The starting design is a 116-residue nanobody that sits against a mostly helical surface of its target, a Tsi6 domain-containing protein from Gammaproteobacteria.

Starting design: EVQLVESGGGLVQAGGSLGLSCSASGLTVSIYSMGWYRQAPGKQREFVARIYSLGNTEYADTVKGRFTISRDNAKNTVYLQMNSLKPEDTAVYYCSSVDLYLKRYWGQGTLVTVSS

Target: MDYRMLAECSDTAIKKIFQQINDEGSSEVLESIKQQMIFIRDNALEGKNPALALEAGRQFTYGILASREFASPKELELKEYIDKVSRVLDDD

The two are predicted to dock like this:
Amino acid sequence: MDYRMLAECSDTAIKKIFQQINDEGSSEVLESIKQQMIFIRDNALEGKNPALALEAGRQFTYGILASREFASPKELELKEYIDKVSRVLDDD
Amino acid sequence: EVQLVESGGGLVQAGGSLGLSCSASGLTVSIYSMGWYRQAPGKQREFVARIYSLGNTEYADTVKGRFTISRDNAKNTVYLQMNSLKPEDTAVYYCSSVDLYLKRYWGQGTLVTVSS
């Protein structure tokens, strides 16, 4: 896993989520995705696989939330940043 | 410029307690993980405790249940409360954080001596 790239792309997604909140307001979905991106970034900065740092039986839900809830052009642009985090996180 | 300044070190008897502080400037303790490491003479620096930006914590097995890491975001300060101290806890204690470029920052350290 490329922990540097994971930390960088998750931090970028966090910044884009803050922009979305500032531009169009927050939601429970945006707050949940934001907290998940922060968790991923924090573990990546310490050289830890974020998927293994979750409590037993837990899974990331940000991908499902973004796919289900994002529809506007700005939201779909944000989803591209979130999707990059998934590609890096899922890469061996 | 990132600066981490530890304080609170000193001499304490075995079984005693001591609180350490780390004042940060040039970075925000609520945004990045903050941690404590220690180095005894002639040994490698070892991890002690970490607090992540979301507030979850992690401890080395050797200090779990005796040490507590916490932070005050308003003061931009991280703390290490050390209870039930043992002579093997004697070390220089360092505050640490890591940036997005994986550069790790260290304080100058504060000496903790636990006498039997």
């Amino acid at each position: 896993m490329d922990y540097r790239m994971l930390a960088e792309c998750s931090d970028t997604a966090i910044k884009k989520i803050f922009q979305q909140i500032n531009d169009e307001g927050s939601s429970e979905v945006l707050e949940s995705i934001k907290q998940q991106m922060i968790f991923i970034r924090d573990n990546a900065l310490e050289g830890k696989n974020p998927a293994l740092a979750l409590e037993a039986g837990r899974q990331f839900t940000y991908g499902i939330l973004a796919s289900r809830e994002f529809a506007s052009p700005k939201e779909l642009e944000l989803k591209e940043y979130i999707d990059k985090v998934s590609r890096v996180l899922d890469d061996d | 410029e990132v600066q981490l300044v530890e304080s609170g070190g000193g001499l304490v008897q075995a079984g005693g307690s001591l609180g350490l502080s780390c004042s940060a400037s040039g970075l925000t303790v609520s945004i990045y993980s903050m941690g404590w490491y220690r180095q005894a003479p002639g040994k490698q620096r070892e991890f002690v405790a970490r607090i992540y930006s979301l507030g979850n914590t992690e401890y080395a097995d050797t200090v779990k249940g005796r040490f507590t890491i916490s932070r005050d975001n308003a003061k931009n300060t991280v703390y290490l409360q050390m209870n039930s101290l043992k002579p093997e806890d004697t070390a220089v204690y360092y505050c640490s954080s890591v940036d997005l470029y994986l550069k790790r920052y260290w304080g100058q350290g504060t000496l903790v001596t636990v006498s039997s």

Residues are numbered sequentially along each chain, not by an antibody scheme. The binder's CDR1 loop meets target Arg41, Leu45 and Glu46. CDR2 covers target Ile38, Phe39, Asp42, Glu46 and Lys48, while CDR3 reaches target Arg4, Asp11, Leu45 and Glu46. However plausible, the structures and binding effects described here are computed, not measured. Each trial mutates the best design so far, called the reference, and is compared with it.

Trial 1 introduces p.Tyr32Arg in CDR1, where the tyrosine rests against target Leu45. Predicted affinity is lower. The variant has no reliable modelled pose, but a positive charge may be unwelcome beside the target's nonpolar Leu45 and positive Arg41.

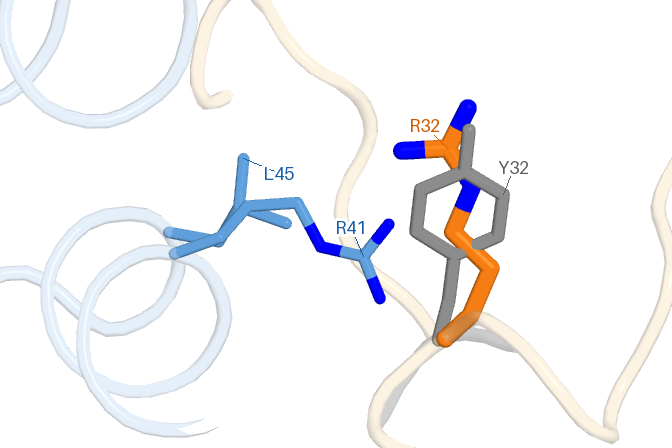
The p.Tyr32Arg site, with the old side chain gray, the new one orange, and target Arg41 and Leu45 blue. These views use one predicted model apiece and draw its polar contacts as dashes; the description keeps to bonds found in a majority of the models.

Trial 2 combines p.Tyr52Asn and p.Ser53Arg in CDR2. The tyrosine lies against target Asp42 and hydrogen-bonds to target Lys48, while the serine hydrogen-bonds to that aspartate through both backbone and side chain. The variant ranks lower. Its contacts are uncertain; arginine complements aspartate in charge, but may be too long for the serine's place.

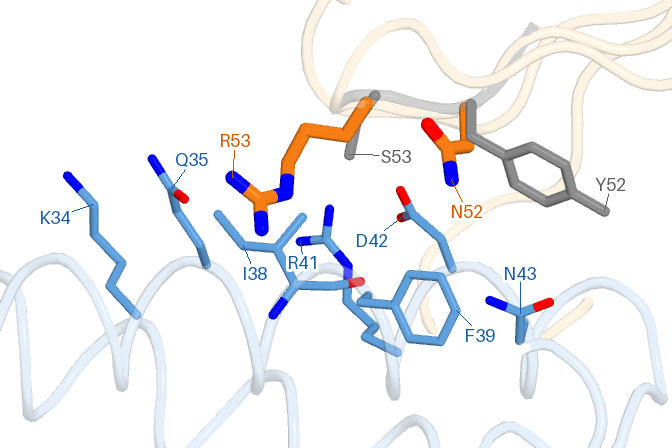
Mutations p.Tyr52Asn and p.Ser53Arg overlaid on the earlier pose, with target residues including Ile38, Arg41 and Asp42.

In trial 3, p.Tyr52Thr replaces the same tyrosine and p.Val98Thr alters a CDR3 contact with target Leu45. The pair is predicted to be damaging. No dependable pose emerges, though losing the ring or placing a hydroxyl against leucine could each impair packing.

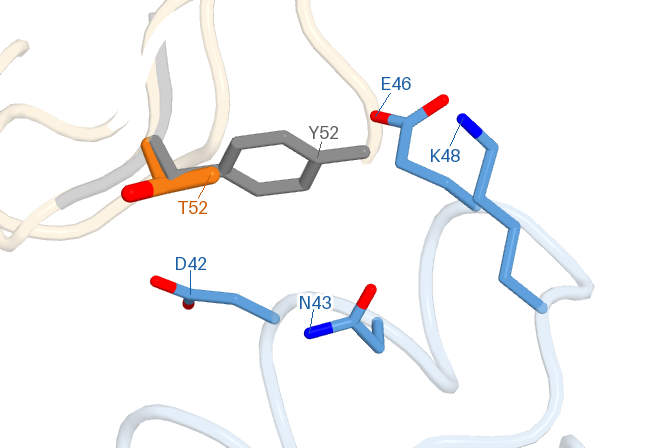
Mutation p.Tyr52Thr overlaid on the earlier pose, with target Asp42, Asn43, Glu46 and Lys48.

Trial 4 makes p.Ile31Phe and p.Ser33Leu in CDR1. The isoleucine backbone hydrogen-bonds to target Arg41, and the serine to target Glu46. The result is a poorer predicted binder. Its placement is unresolved, but leucine may be too bulky beside the glutamate.

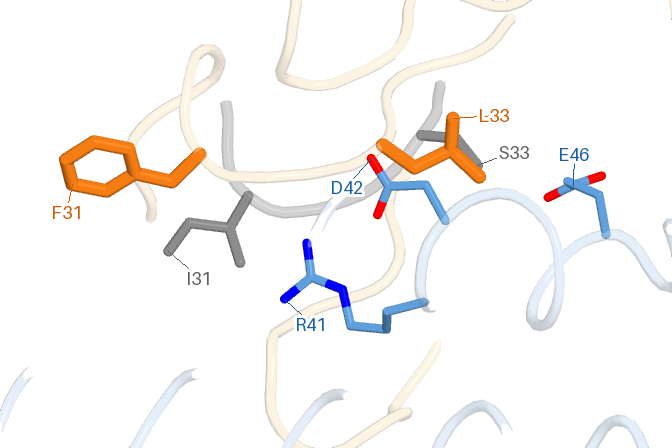
Mutations p.Ile31Phe and p.Ser33Leu, with target Arg41, Asp42 and Glu46.

Trial 5 shortens two CDR2 side chains through p.Leu54Val and p.Glu58Asp. The leucine touches target Ile38 and Phe39, and the glutamate forms a salt bridge with target Lys48. A weaker binder is expected. The new contacts are unknown, but both replacements keep their chemical character, suggesting that reach matters at one or both sites.

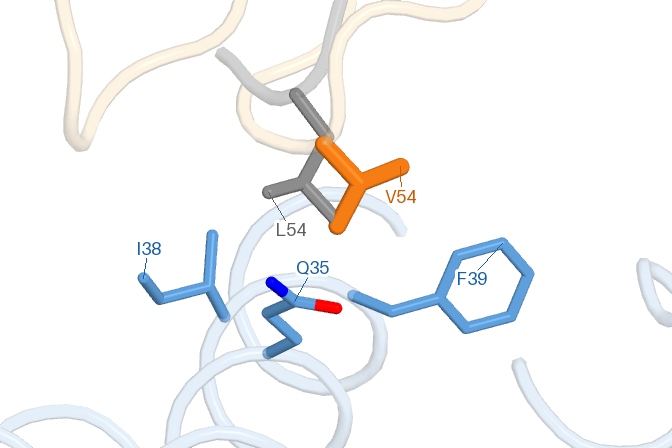
Mutation p.Leu54Val, with target Gln35, Ile38 and Phe39.

Trial 6 applies p.Arg104Ser to a CDR3 arginine that pairs with target Glu46. The variant ranks lower. Although it cannot be placed confidently, loss of the salt bridge is the likely cause, since serine is short and neutral.

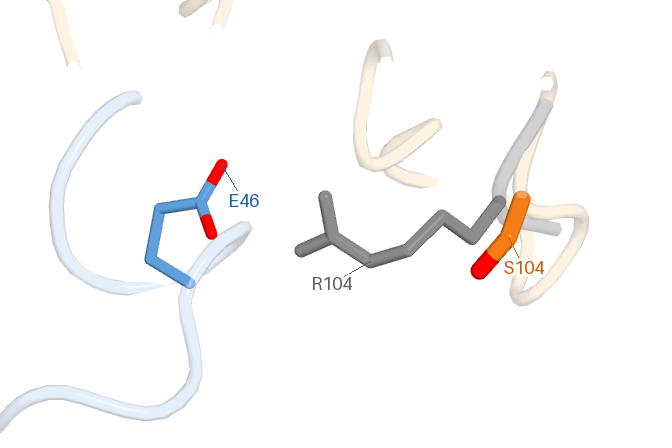
Mutation p.Arg104Ser overlaid on the earlier pose, with target Glu46.

Trial 7 brings p.Val98Asp and p.Leu102Thr into CDR3. Both original residues touch target Leu45, and the binder leucine also meets target Arg4. Predicted affinity is lower. The geometry is uncertain, but polar groups probably cover this hydrophobic spot poorly, and aspartate may repel target Glu46.

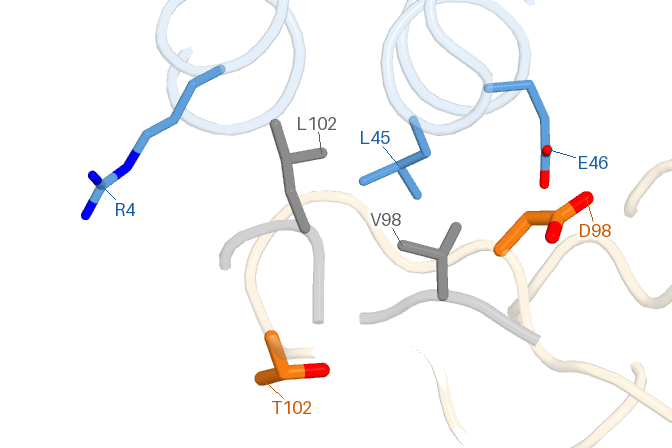
Mutations p.Val98Asp and p.Leu102Thr overlaid on the earlier pose, with target Arg4, Leu45 and Glu46.

In trial 8, p.Glu58Trp and p.Arg104Asn replace salt-bridge partners of target Lys48 and Glu46, respectively. The combination is predicted to be damaging, and the starting design remains the reference. No trustworthy pose is available, but removing two complementary charges is a plausible explanation.

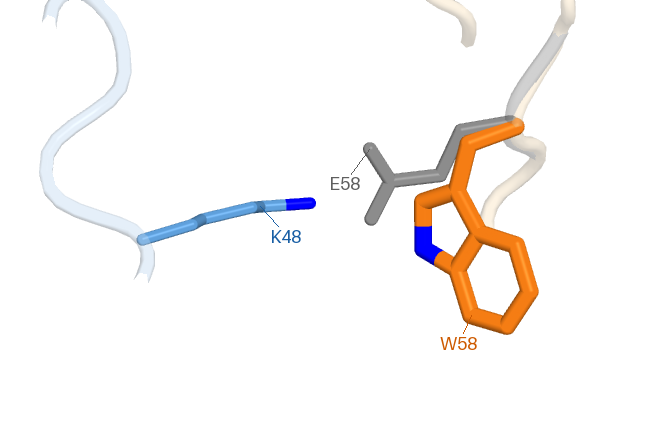
Mutation p.Glu58Trp overlaid on the earlier pose, with target Lys48.

Trial 9 introduces p.Tyr101Asn in CDR3, where the tyrosine only grazes target Arg4. Predicted affinity is higher, and the variant becomes the reference. The asparagine lies against that arginine and hydrogen-bonds to it, while binder Leu102 gains contact with target Tyr3. A smaller polar residue may let the loop settle closer to this helix.

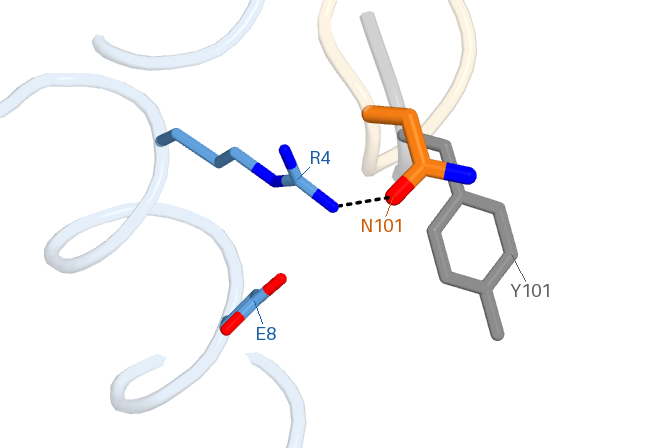
Mutation p.Tyr101Asn, with target Arg4 and Glu8.

Trial 10 pairs p.Ser53Val with p.Arg104Tyr. In the reference, the serine hydrogen-bonds to target Arg41 and Asp42, and the arginine pairs with target Glu46. The variant ranks far lower. Its pose is unresolved, but valine lacks the hydroxyl and tyrosine the charge, so two polar anchors are probably compromised.

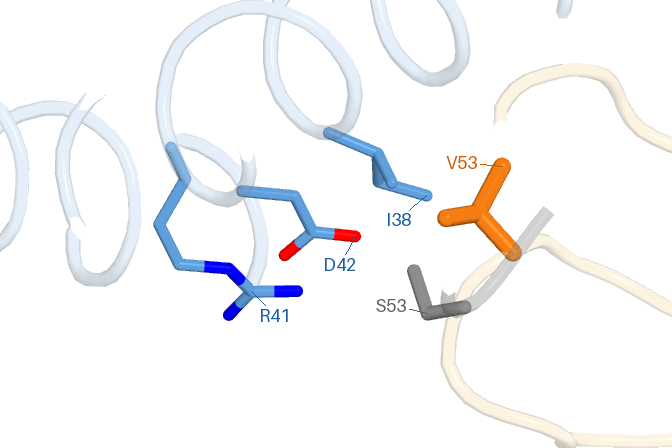
Mutation p.Ser53Val, with target Ile38, Arg41 and Asp42.

Trial 11 makes p.Ser33Thr, at a hydrogen bond to target Glu46, and p.Leu102Pro, at a contact with target Tyr3, Arg4 and Leu45. This is expected to be a much weaker binder. No reliable structure results; proline may remove packing and distort CDR3, though the threonine could also contribute.

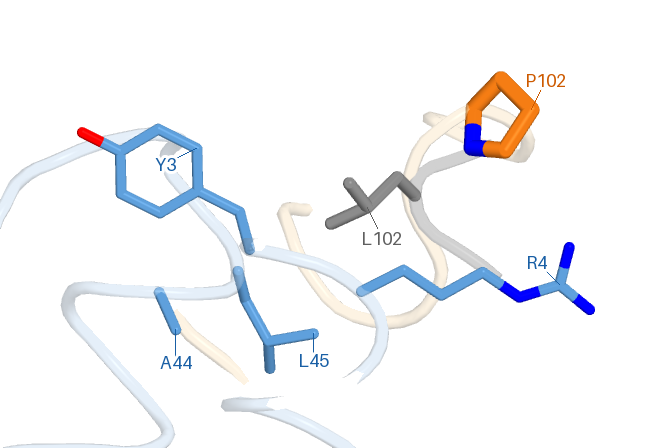
Mutation p.Leu102Pro overlaid on the earlier pose, with target Tyr3, Arg4, Ala44 and Leu45.

Trial 12 combines p.Arg50His and p.Asn101Gln. The CDR2 arginine lies along target Glu46 in a salt bridge, close to the like charge of target Lys48, and the asparagine hydrogen-bonds to target Arg4. Predicted affinity is far lower. The new contacts are uncertain, but a shorter, mostly neutral histidine probably cannot sustain the bridge, and glutamine may misplace its amide.

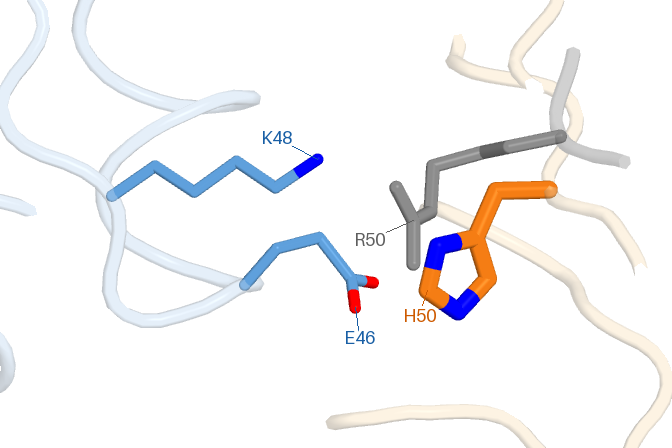
Mutation p.Arg50His, with target Glu46 and Lys48.

In trial 13, p.Asn56Ser changes a CDR2 residue that has no persistent contact with the target. The variant is a poorer predicted binder. It lacks a dependable pose, and the contacts do not explain the result.

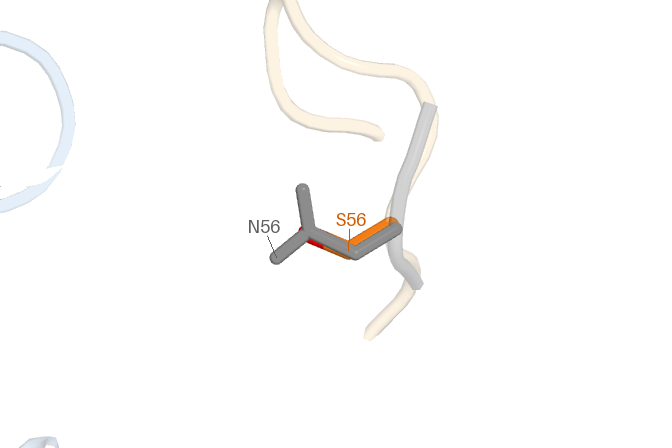
Mutation p.Asn56Ser, with no target residue near enough to draw.

Trial 14 makes p.Ile31Phe and p.Ser33Pro, at the backbone hydrogen bond to target Arg41 and the serine's hydrogen bond to target Glu46. The variant ranks far higher, and both mutations enter the reference. Binder Phe31 keeps the backbone bond, while Pro33 trades the serine's hydrogen bond for packing against target Asp42 and Glu46. Its compact ring may fit where leucine does not, and may stiffen CDR1. Trial 4 shares the phenylalanine, which points toward the proline, but those variants also differ at binder position 101, so neither mutation is isolated.

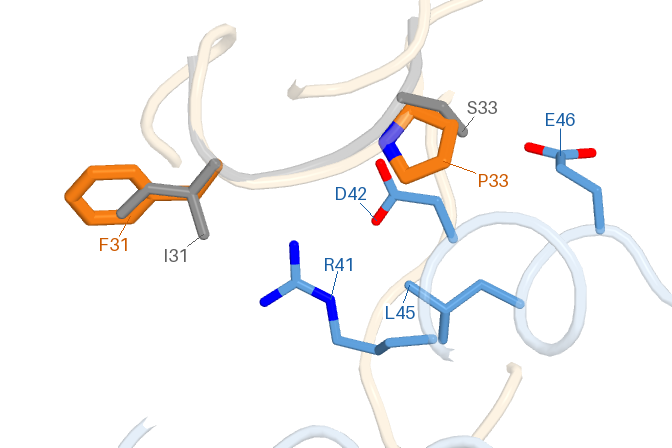
Mutations p.Ile31Phe and p.Ser33Pro, with target Arg41, Asp42, Leu45 and Glu46.

Trial 15 joins p.Phe31Arg, at the backbone bond to target Arg41, with p.Leu100Asn, at a CDR3 contact with target Asp11. Together they are predicted to be severely damaging. The binder shifts, neither new residue holds a steady contact, and binder Arg50 is no longer close to target Lys48. Repulsion between the new arginine and target Arg41 may help drive the shift.

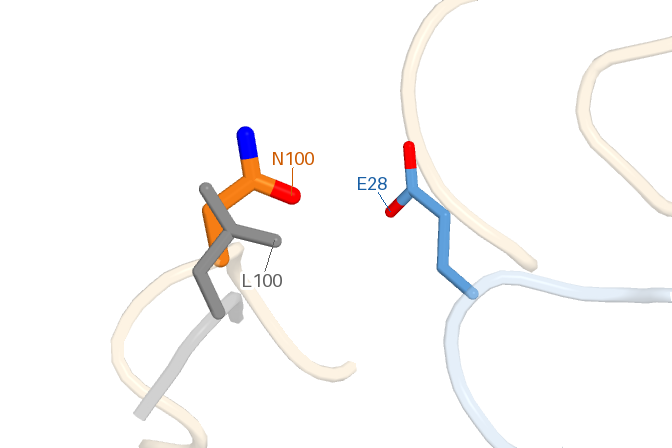
Mutation p.Leu100Asn, with the old binder overlaid on the new pose and target Glu28 drawn.

Trial 16 introduces p.Pro33His and p.Arg104Tyr. The proline sits against target Asp42 and Glu46, and the arginine forms a salt bridge with the latter. The result is a much poorer predicted binder. Its placement is uncertain, but histidine may crowd a tight site while tyrosine forfeits the charge pair.

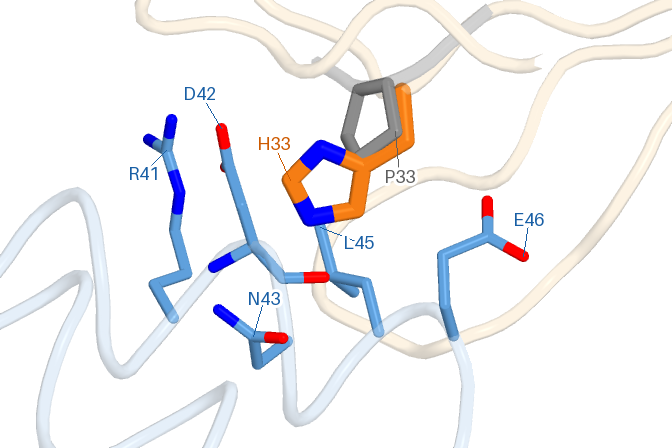
Mutation p.Pro33His overlaid on the earlier pose, with target residues including Asp42, Leu45 and Glu46.

Trial 17 makes p.Val98Phe and p.Asp99Thr in CDR3. The valine rests on target Leu45, which the aspartate only brushes. The variant is expected to be a stronger binder and becomes the reference. Binder Phe98 covers both target Leu45 and Glu46, whereas Thr99 has no lasting contact. Binder Leu102 exchanges its packing against target Arg4 for Ala7, Glu8 and Asp11. Binder Tyr32 leaves target Leu45, and binder Leu100 leaves target Asp11. The larger ring may fill the interface better, although removing a negative charge near an acidic surface could also help.

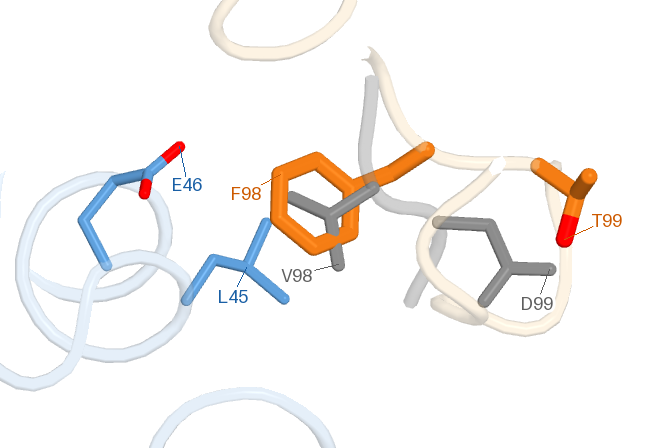
Mutations p.Val98Phe and p.Asp99Thr, with the old binder overlaid on the new pose beside target Leu45 and Glu46.

Trial 18 applies p.Arg50Val to the CDR2 arginine that lies along target Glu46 and pairs with its charge. Predicted affinity is far lower. There is no reliable pose, but this single mutation suggests that the arginine's salt bridge and packing outweigh any repulsion from target Lys48.

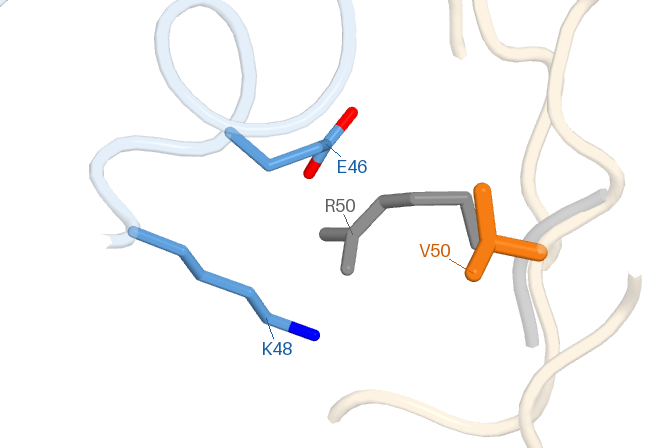
Mutation p.Arg50Val, with target Glu46 and Lys48.

The best design overall comes from trial 17 and carries p.Ile31Phe, p.Ser33Pro, p.Val98Phe, p.Asp99Thr and p.Tyr101Asn. It ranks far higher than the starting design, and its interface is predicted with confidence.

Final design: EVQLVESGGGLVQAGGSLGLSCSASGLTVSFYPMGWYRQAPGKQREFVARIYSLGNTEYADTVKGRFTISRDNAKNTVYLQMNSLKPEDTAVYYCSSFTLNLKRYWGQGTLVTVSS

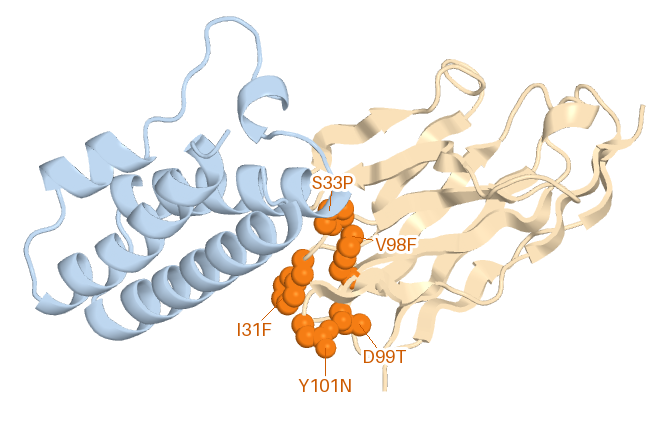
The final complex, with the target pale blue, the binder pale orange and side chains that differ from the start as orange spheres.

The predictions favor a binder organized around target Asp42, Leu45 and Glu46. Target Glu46 takes salt bridges from binder Arg50 and Arg104, each supported by a single-mutation trial, and a hydrogen bond from framework Tyr37. Around these long, positive side chains, the favored design places a compact proline at binder position 33 and an aromatic ring at 98, although each arrives with a second mutation.

In CDR2, the predictions favor keeping Tyr52 and the small, hydrogen-bonding Ser53 against target Asp42, hydrophobic Leu54 against target Ile38 and Phe39, and acidic Glu58 opposite target Lys48, all on the evidence of paired mutations. Target Arg41 is met by the backbone of binder Phe31 and by binder Tyr32. In CDR3, small, polar Asn101 and hydrophobic Leu102 make backbone hydrogen bonds with target Arg4 in the final model, and the leucine spans from the target's first helix to its Leu45.

The changes to avoid, as predicted, are removing either arginine that pairs with target Glu46, adding positive charge at binder position 31 or 32, placing bulky side chains at 33 or 53, and making 98 or 102 polar.